# Mutating a minibinder against an archaeal IF2/IF5 domain protein

The target is an archaeal translation initiation factor IF2/IF5 domain-containing protein.

Target sequence: MLVIEINDKEYSELLDRAFSKLPTLEAEKSDFVIPTVESMVQGNKTIIRNMAIIADKARRDVSDIARYLSREFGVPTSMEDQRLVLTGKFAQEQLDKEIHKYFETYVICRECHKPDTHLENAGRGMLMLVCEACGARYGLKNY

Starting minibinder: PDLSKLRIVLRYILKHADISDKDREIIKEWIESYNMLQIGEDTGMMSKKKLRELKKIISNLSPPIFFILLKFVANQ

The predicted pose of the binder on its target:
């Protein structure tokens, strides 16, 4: 039998039944909380004082998140000790919005919603997110 | 069907269920092919010909995957 006609509705219903049988621990909902940015404006600069905590929570290098913020705000960034310094005056709410966007796009798996992921360079301005929890691999634009 | 949900279920079956070597290889091929399709579609780094080949592989695996799901549901 080269072709078997399986009703798409029947397939989807079976899949839903199979999914419902997964134990809660294996399909557990993530209780991951994205850290809140702690920042202050000092002169013509903005300092994120908890950047190391944010990077650790994301399981990313601080330099990777700094590069993202530099691109999104269009300003230079630098590291001073464990703090990230951005050129320009930015409200904590602006920074927090971009940090949430970073986590949701580049850290949290879009398939299983767990944060246990890493990024690999896919070339040509692209990244590949690899989820260590569910095994998903998918493409993202590099920042 | 929701292919993202299917991957989650299939990975669980692969990790925890007592399945034949044949079924194990079918699941691995499906997951690898779907992952490659997602990467190719997201990055634009694959030819249309390669994308069609991956879709065909996934389609051809659909009946044996369906039977694997049937067995899994029956063996609760």
């Amino acid at each position: 039998m080269l072709v078997i006609e399986i009703n798409d509705k029947e397939y989807s219903e079976l899949l839903d039944r199979a999914f419902s049988k997964l134990p809660t621990l294996e399909a557990e909902k993530s209780d991951f909380v994205i850290p809140t940015v702690e920042s202050m404006v000092q002169g013509n600069k903005t300092i994120i004082r908890n950047m190391a905590i944010i990077a650790d929570k994301a399981r990313r290098d601080v330099s990777d998140i700094a590069r993202y913020l530099s691109r999104e705000f269009g300003v230079p960034t630098s590291m001073e000790d464990q703090r990230l310094v951005l050129t320009g005056k930015f409200a904590q709410e602006q920074l927090d919005k971009e940090i949430h966007k970073y986590f949701e796009t580049y850290v949290i798996c879009r398939e299983c919603h767990k944060p246990d992921t890493h990024l690999e360079n896919a070339g040509r301005g692209m990244l590949m997110l690899v989820c260590e929890a569910c095994g998903a691999r998918y493409g993202l634009k590099n920042y | 069907p929701d292919l993202s949900k299917l991957r989650i279920v299939l990975r669980y079956i692969l990790k925890h269920a007592d399945i034949s070597d044949k079924d194990r290889e079918i699941i691995k091929e499906w997951i690898e092919s779907y992952n490659m399709l997602q990467i190719g579609e997201d990055t634009g780094m694959m030819s249309k010909k390669k994308l069609r080949e991956l879709k065909k592989i996934i389609s051809n695996l659909s009946p044996p995957i369906f039977f694997i799901l049937l067995k899994f549901v029956a063996n609760q």

All structures and binding effects described here are predicted by computation, and none has been measured.

Round 1. The binder mutations N35→E/L70→F leave predicted affinity about the same, so the starting design remains the parent. In helix 2, N35 hydrogen-bonds to the backbone of target G135 and rests against target R137, while glutamate only grazes them. In helix 3, F70 largely loses leucine's contact with target L14. The contacts do not explain why these losses cost so little.

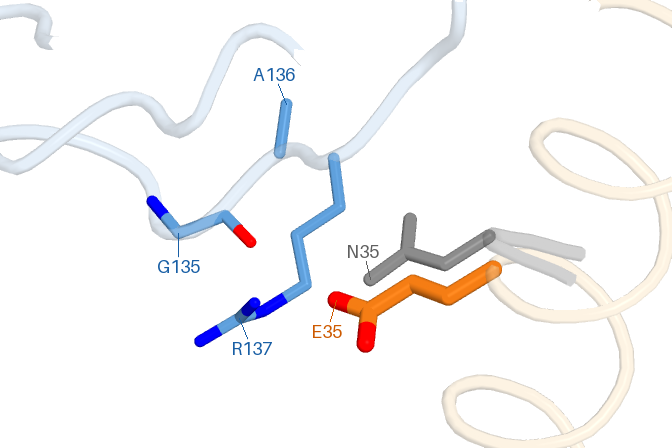
N35→E beside target G135, A136 and R137, with the old side chain gray, the new one orange and target residues blue. Only one of the repeated predictions is pictured each time, with dashes for its possible hydrogen bonds; the discussion ignores those that don't recur across predictions.

Round 2. D42→E/L70→K is predicted to impair binding. At position 42 in helix 2, the longer glutamate keeps the salt bridge to target R110 but loses the hydrogen bond to the backbone of target G139. K70 hardly reaches target L14, and binder I39 and M45 lose contact with target Y138 and R124, respectively. Either mutation could be responsible.

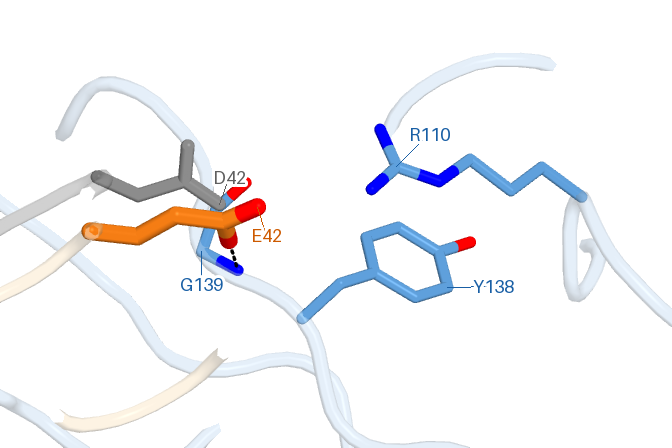
D42→E with target R110, Y138 and G139.

Round 3. P1→G/I8→D scores far below the parent. The N-terminal P1 lies against target Y11 in the parent, and I8 in helix 1 against target F19. The mutant cannot be placed reliably, so its contacts are unknown. A charge beside an aromatic ring and a floppier terminus are both plausible costs.

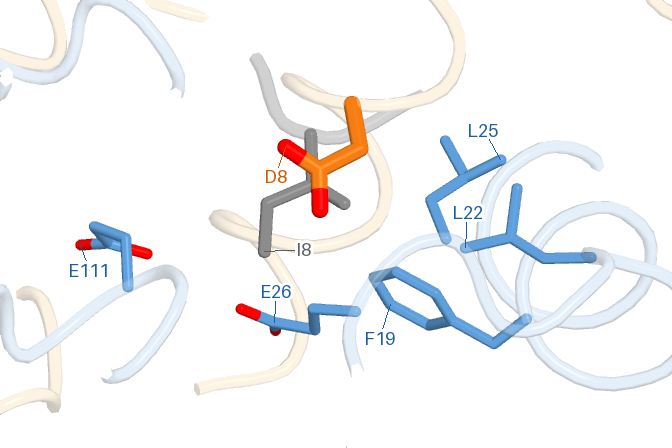
I8→D with target F19, L22 and E111 among the surrounding residues.

Round 4. Q38→S/S62→L is predicted to improve binding and becomes the parent. Position 38 in helix 2 trades a hydrogen bond to target E111 for contact with target Y138. In helix 3, L62 keeps the backbone hydrogen bond to target Y11 and adds nonpolar contact with that residue. Binder N35 also gains a hydrogen bond to the backbone of target R137. A closer fit at either tyrosine may account for the gain.

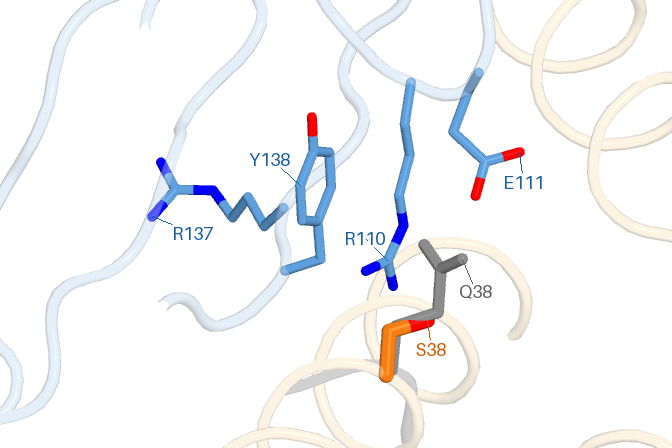
Q38→S near target R110, E111, R137 and Y138.

Round 5. With D42→E/F66→Y, predicted affinity is much lower. Y66 in helix 3 retains phenylalanine's contacts with target I6, Y11 and L14, though its hydroxyl may be costly to bury. E42 still pairs with target R110 but lets go of target G139, and the contacts just gained by binder N35 and S38 disappear. The visible damage centers on helix 2, but this does not clear the tyrosine.

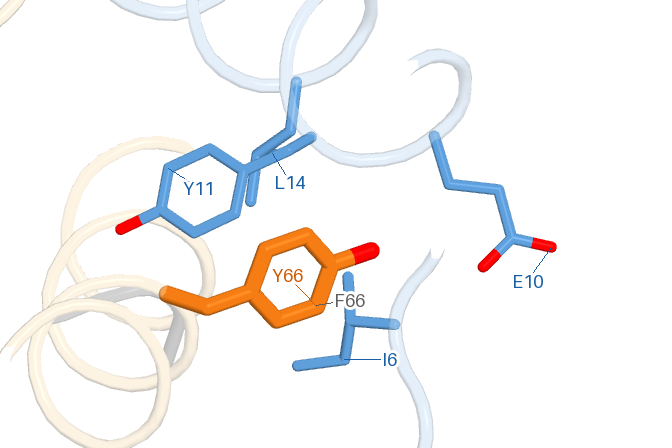
F66→Y among target I6, E10, Y11 and L14.

Round 6. K5→W/V9→I is predicted to diminish binding sharply. In the parent's helix 1, K5 lies along target L15 and F19 and forms a salt bridge with target D16, while V9 nestles among target L15, A18, F19 and L22. No dependable arrangement emerges for the mutant. Tryptophan cannot supply the salt bridge, and either larger side chain may crowd this surface.

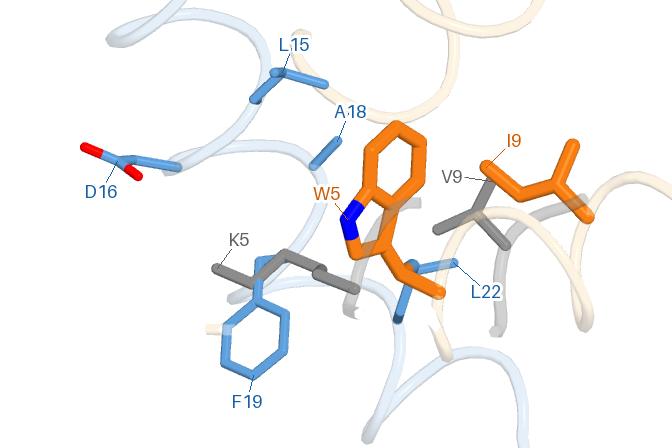
K5→W/V9→I facing target L15, D16, A18, F19 and L22.

Round 7. The I8→V mutant is predicted to bind more weakly. Valine touches target F19 as isoleucine does, so the contacts offer no clear explanation. Being one carbon smaller, it may simply fill the space less well.

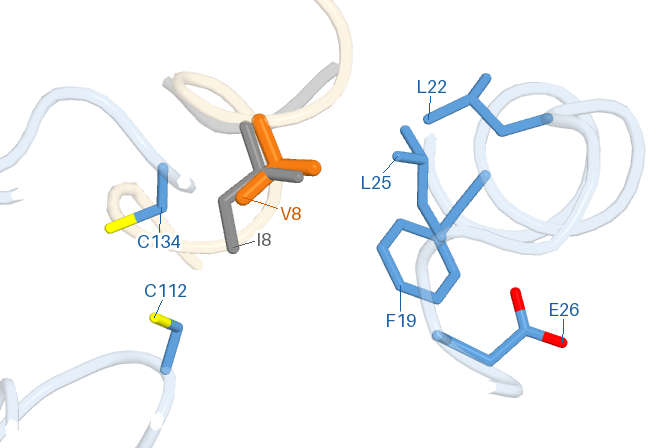
I8→V with nearby target residues, including F19, L22, C112 and C134.

Round 8. R7→Q/Q76→N scores below the parent. R7 in helix 1 forms a salt bridge with target E111 and touches target A136, whereas neutral glutamine only brushes that glutamate. At the C terminus, N76 replaces packing against target K21 with a backbone hydrogen bond. Binder R11 also switches hydrogen-bond partners along the target backbone. The lost charge pair is a likely cost, although it is not tested alone.

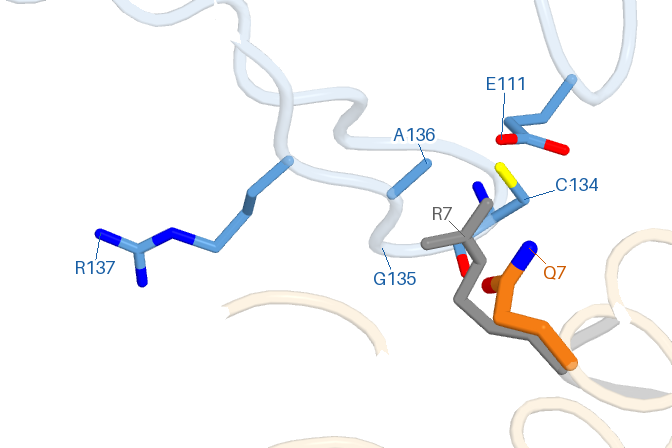
R7→Q near target E111 and the stretch from C134 to R137.

Round 9. P1→A/P63→H makes little difference to predicted binding, and the parent stays. A1 gives up proline's contact with target Y11. In helix 3, P63 only skims target I6, while H63 hydrogen-bonds to the backbone of target I4. Binder L69 loses contact with target L15, and binder V73 with target K21, so gains and losses may cancel.

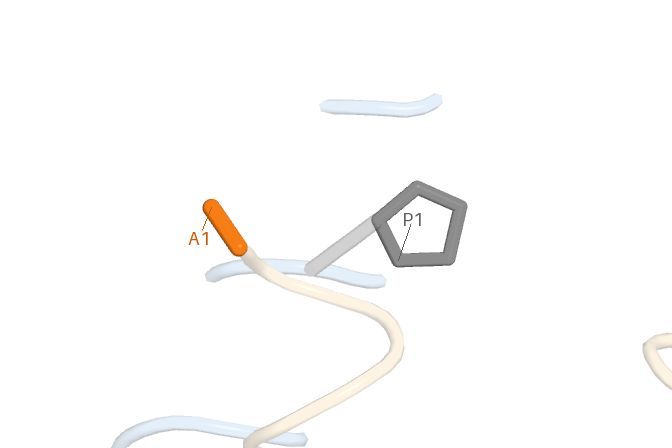
P1→A, with the old binder overlaid on the new pose and no target residue close enough to draw.

Round 10. I39→V/I65→V is predicted to boost binding, and both mutations are carried forward. V39 in helix 2 keeps isoleucine's contacts with target M128, R137 and Y138, and position 65 in helix 3 stays at the fringe of target Y11. Binder R7 gains contact with target C134, but binder R11 and N35 lose hydrogen bonds to the backbone of target E132 and R137, respectively. These shifts do not readily explain the improvement.

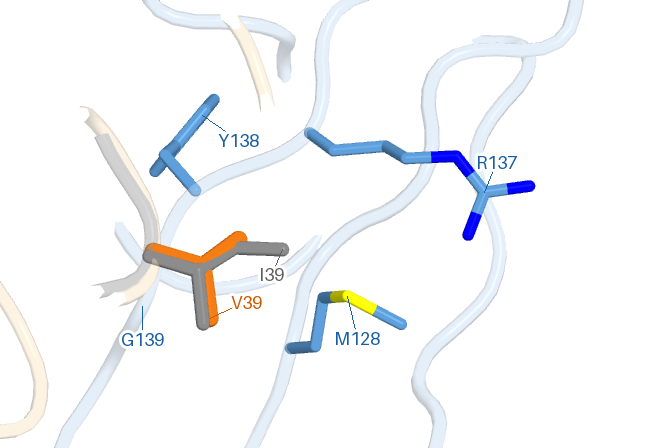
I39→V against target M128, R137, Y138 and G139.

Round 11. L6→I/N35→E is predicted to impair binding severely. I6 in helix 1 keeps contact with target L15 and adds target Y11, but binder V9 loses its own contact with target L15. E35 still touches target R137 without bonding to the backbone of target G135, and binder S38 parts from target Y138. Since N35→E is tolerated in round 1, the cause may be the β-branched isoleucine, or a glutamate that suits this parent less well.

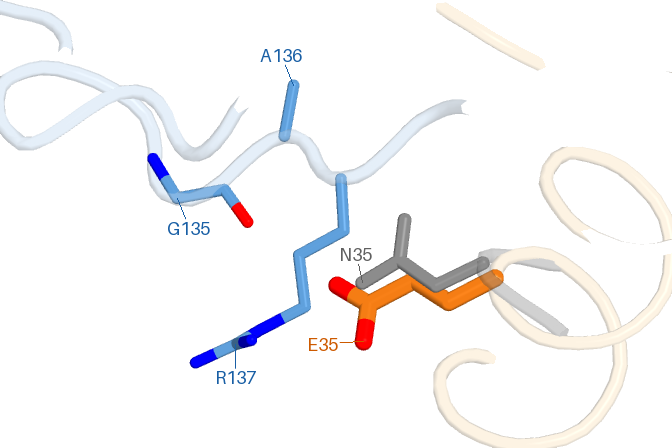
N35→E alongside target G135, A136 and R137.

Round 12. For V39→A/D42→E, predicted affinity is far lower than the parent's. Alanine reaches target M128 but no longer target R137 or Y138. E42 keeps both the salt bridge to target R110 and the hydrogen bond to target G139, while binder S38 loses target Y138. Alanine may be too small to cover these target strands, though the glutamate could contribute too.

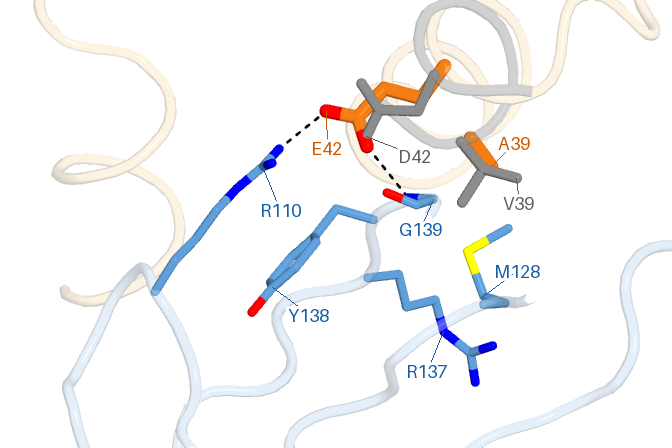
V39→A/D42→E with target R110, M128, R137, Y138 and G139.

Round 13. R11→E is predicted to bind much more weakly. In helix 1, R11 lies over target C134 and G135 and hydrogen-bonds to the backbone of target A133. Glutamate abandons these contacts for a salt bridge with target R137. Binder S4 and R7 lose their bonds to target E111, and R7 ends up near the like-charged target R137. The new salt bridge apparently cannot repay the disruption around it.

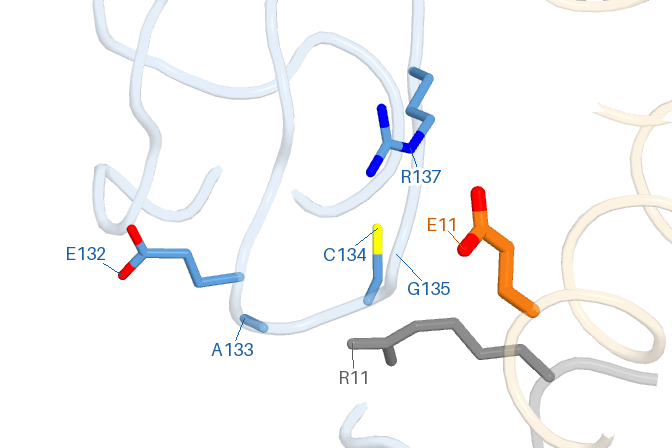
R11→E near target E132, A133, C134, G135 and R137.

Round 14. N35→S/P64→A is predicted to diminish binding. The shorter serine loses the hydrogen bond to target G135 and most of the contact with target R137, and binder S38 again leaves target Y138. Position 64 in helix 3 has no consistent contact with the target before or after. Serine is the likelier cause, although replacing a proline can alter the helix itself.

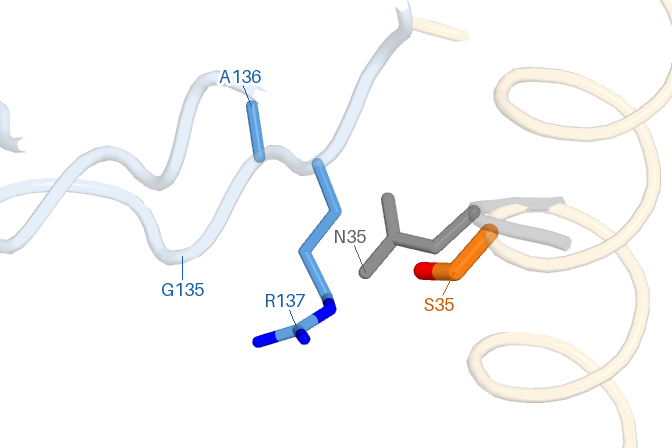
N35→S beside target G135, A136 and R137.

Round 15. F66→M scores below the parent. Methionine still meets target I6, Y11 and L14, but the backbone hydrogen bonds from binder positions 62 and 66 to target Y11 vanish, as does the bond between binder S4 and target E111. The rigid phenyl ring may seat helix 3 better than a flexible chain does.

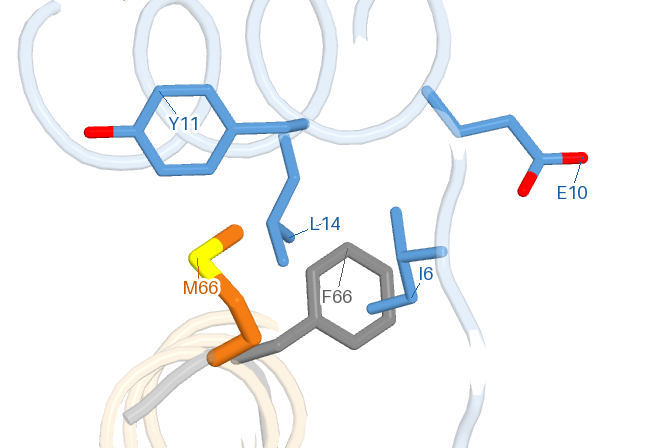
F66→M amid target I6, E10, Y11 and L14.

Round 16. R11→W is predicted to bind more tightly and becomes the parent. Tryptophan gives up the hydrogen bond to target A133 but still covers target C134 and G135. Binder L6 gains contact with target Y11, binder I8 with target C112, and binder N35 recovers its bond to the backbone of target R137. Together with round 13, this suggests that covering the patch matters more than carrying a positive charge.

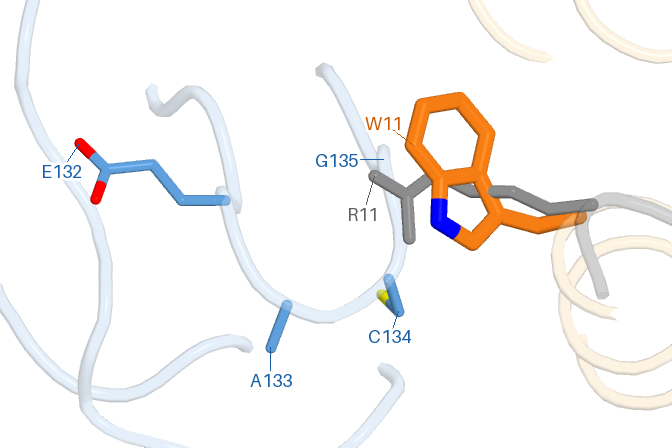
R11→W over target E132, A133, C134 and G135.

Round 17. With D42→E/L69→I, the design scores far below the parent. E42 preserves aspartate's contacts with target R110 and G139. In helix 3, L69 spans target Y11, L14 and L15, of which isoleucine reaches only L14. New contacts from binder I8 to target F19 and binder F67 to target I6 do not make up the difference. Isoleucine's branching may fit poorly, but its effect cannot be separated from that of E42.

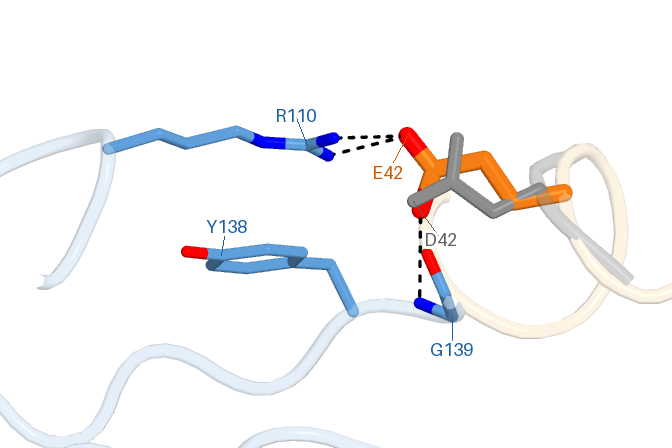
D42→E next to target R110, Y138 and G139.

The best design is the parent from round 16, which carries R11→W/Q38→S/I39→V/S62→L/I65→V. Its predicted affinity is far higher than the starting design's, and its interface is modelled with confidence.

Final sequence: PDLSKLRIVLWYILKHADISDKDREIIKEWIESYNMLSVGEDTGMMSKKKLRELKKIISNLLPPVFFILLKFVANQ

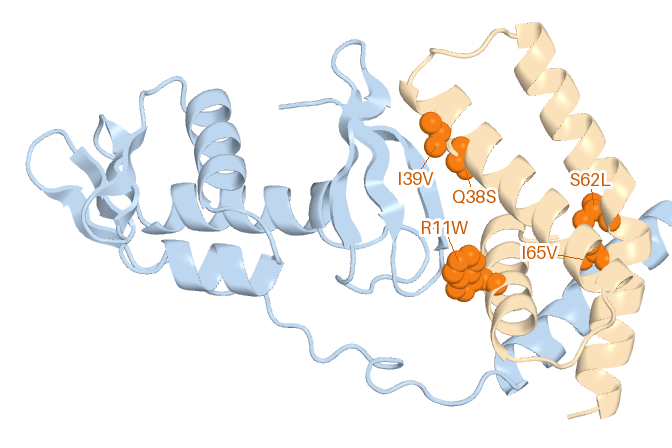
The final complex, with the target pale blue, the binder pale orange and side chains that differ from the start as orange spheres.

The predictions favor a binder that covers two target surfaces. The helical face running from target Y11 to L22 wants closely fitting nonpolar side chains: binder L6, V9, F66 and L69, with L62 against target Y11 and K5 pairing with target D16. Shape appears to matter as much as hydrophobicity, since single mutations favor phenylalanine over methionine at binder position 66, and isoleucine over valine at position 8.

On the target's strands and loops, the predictions favor a broad tryptophan at binder position 11 over target C134 and G135, and the compact S38 and V39 against target Y138. Polar anchors surround them: binder R7 pairs with target E111, binder D42 with target R110, and binder N35 bonds to the target backbone. S38 with L62, and V39 with V65, are supported only as pairs.

The clearest thing to avoid is glutamate at binder position 11. With less certainty, because they come from paired mutations, the predictions also disfavor aspartate at 8, extra bulk at 5 and 9, loss of the charge at 7, serine at 35, alanine at 39 and isoleucine at 6 or 69. They likewise favor keeping the short aspartate at 42, as every design with glutamate there scores below its parent.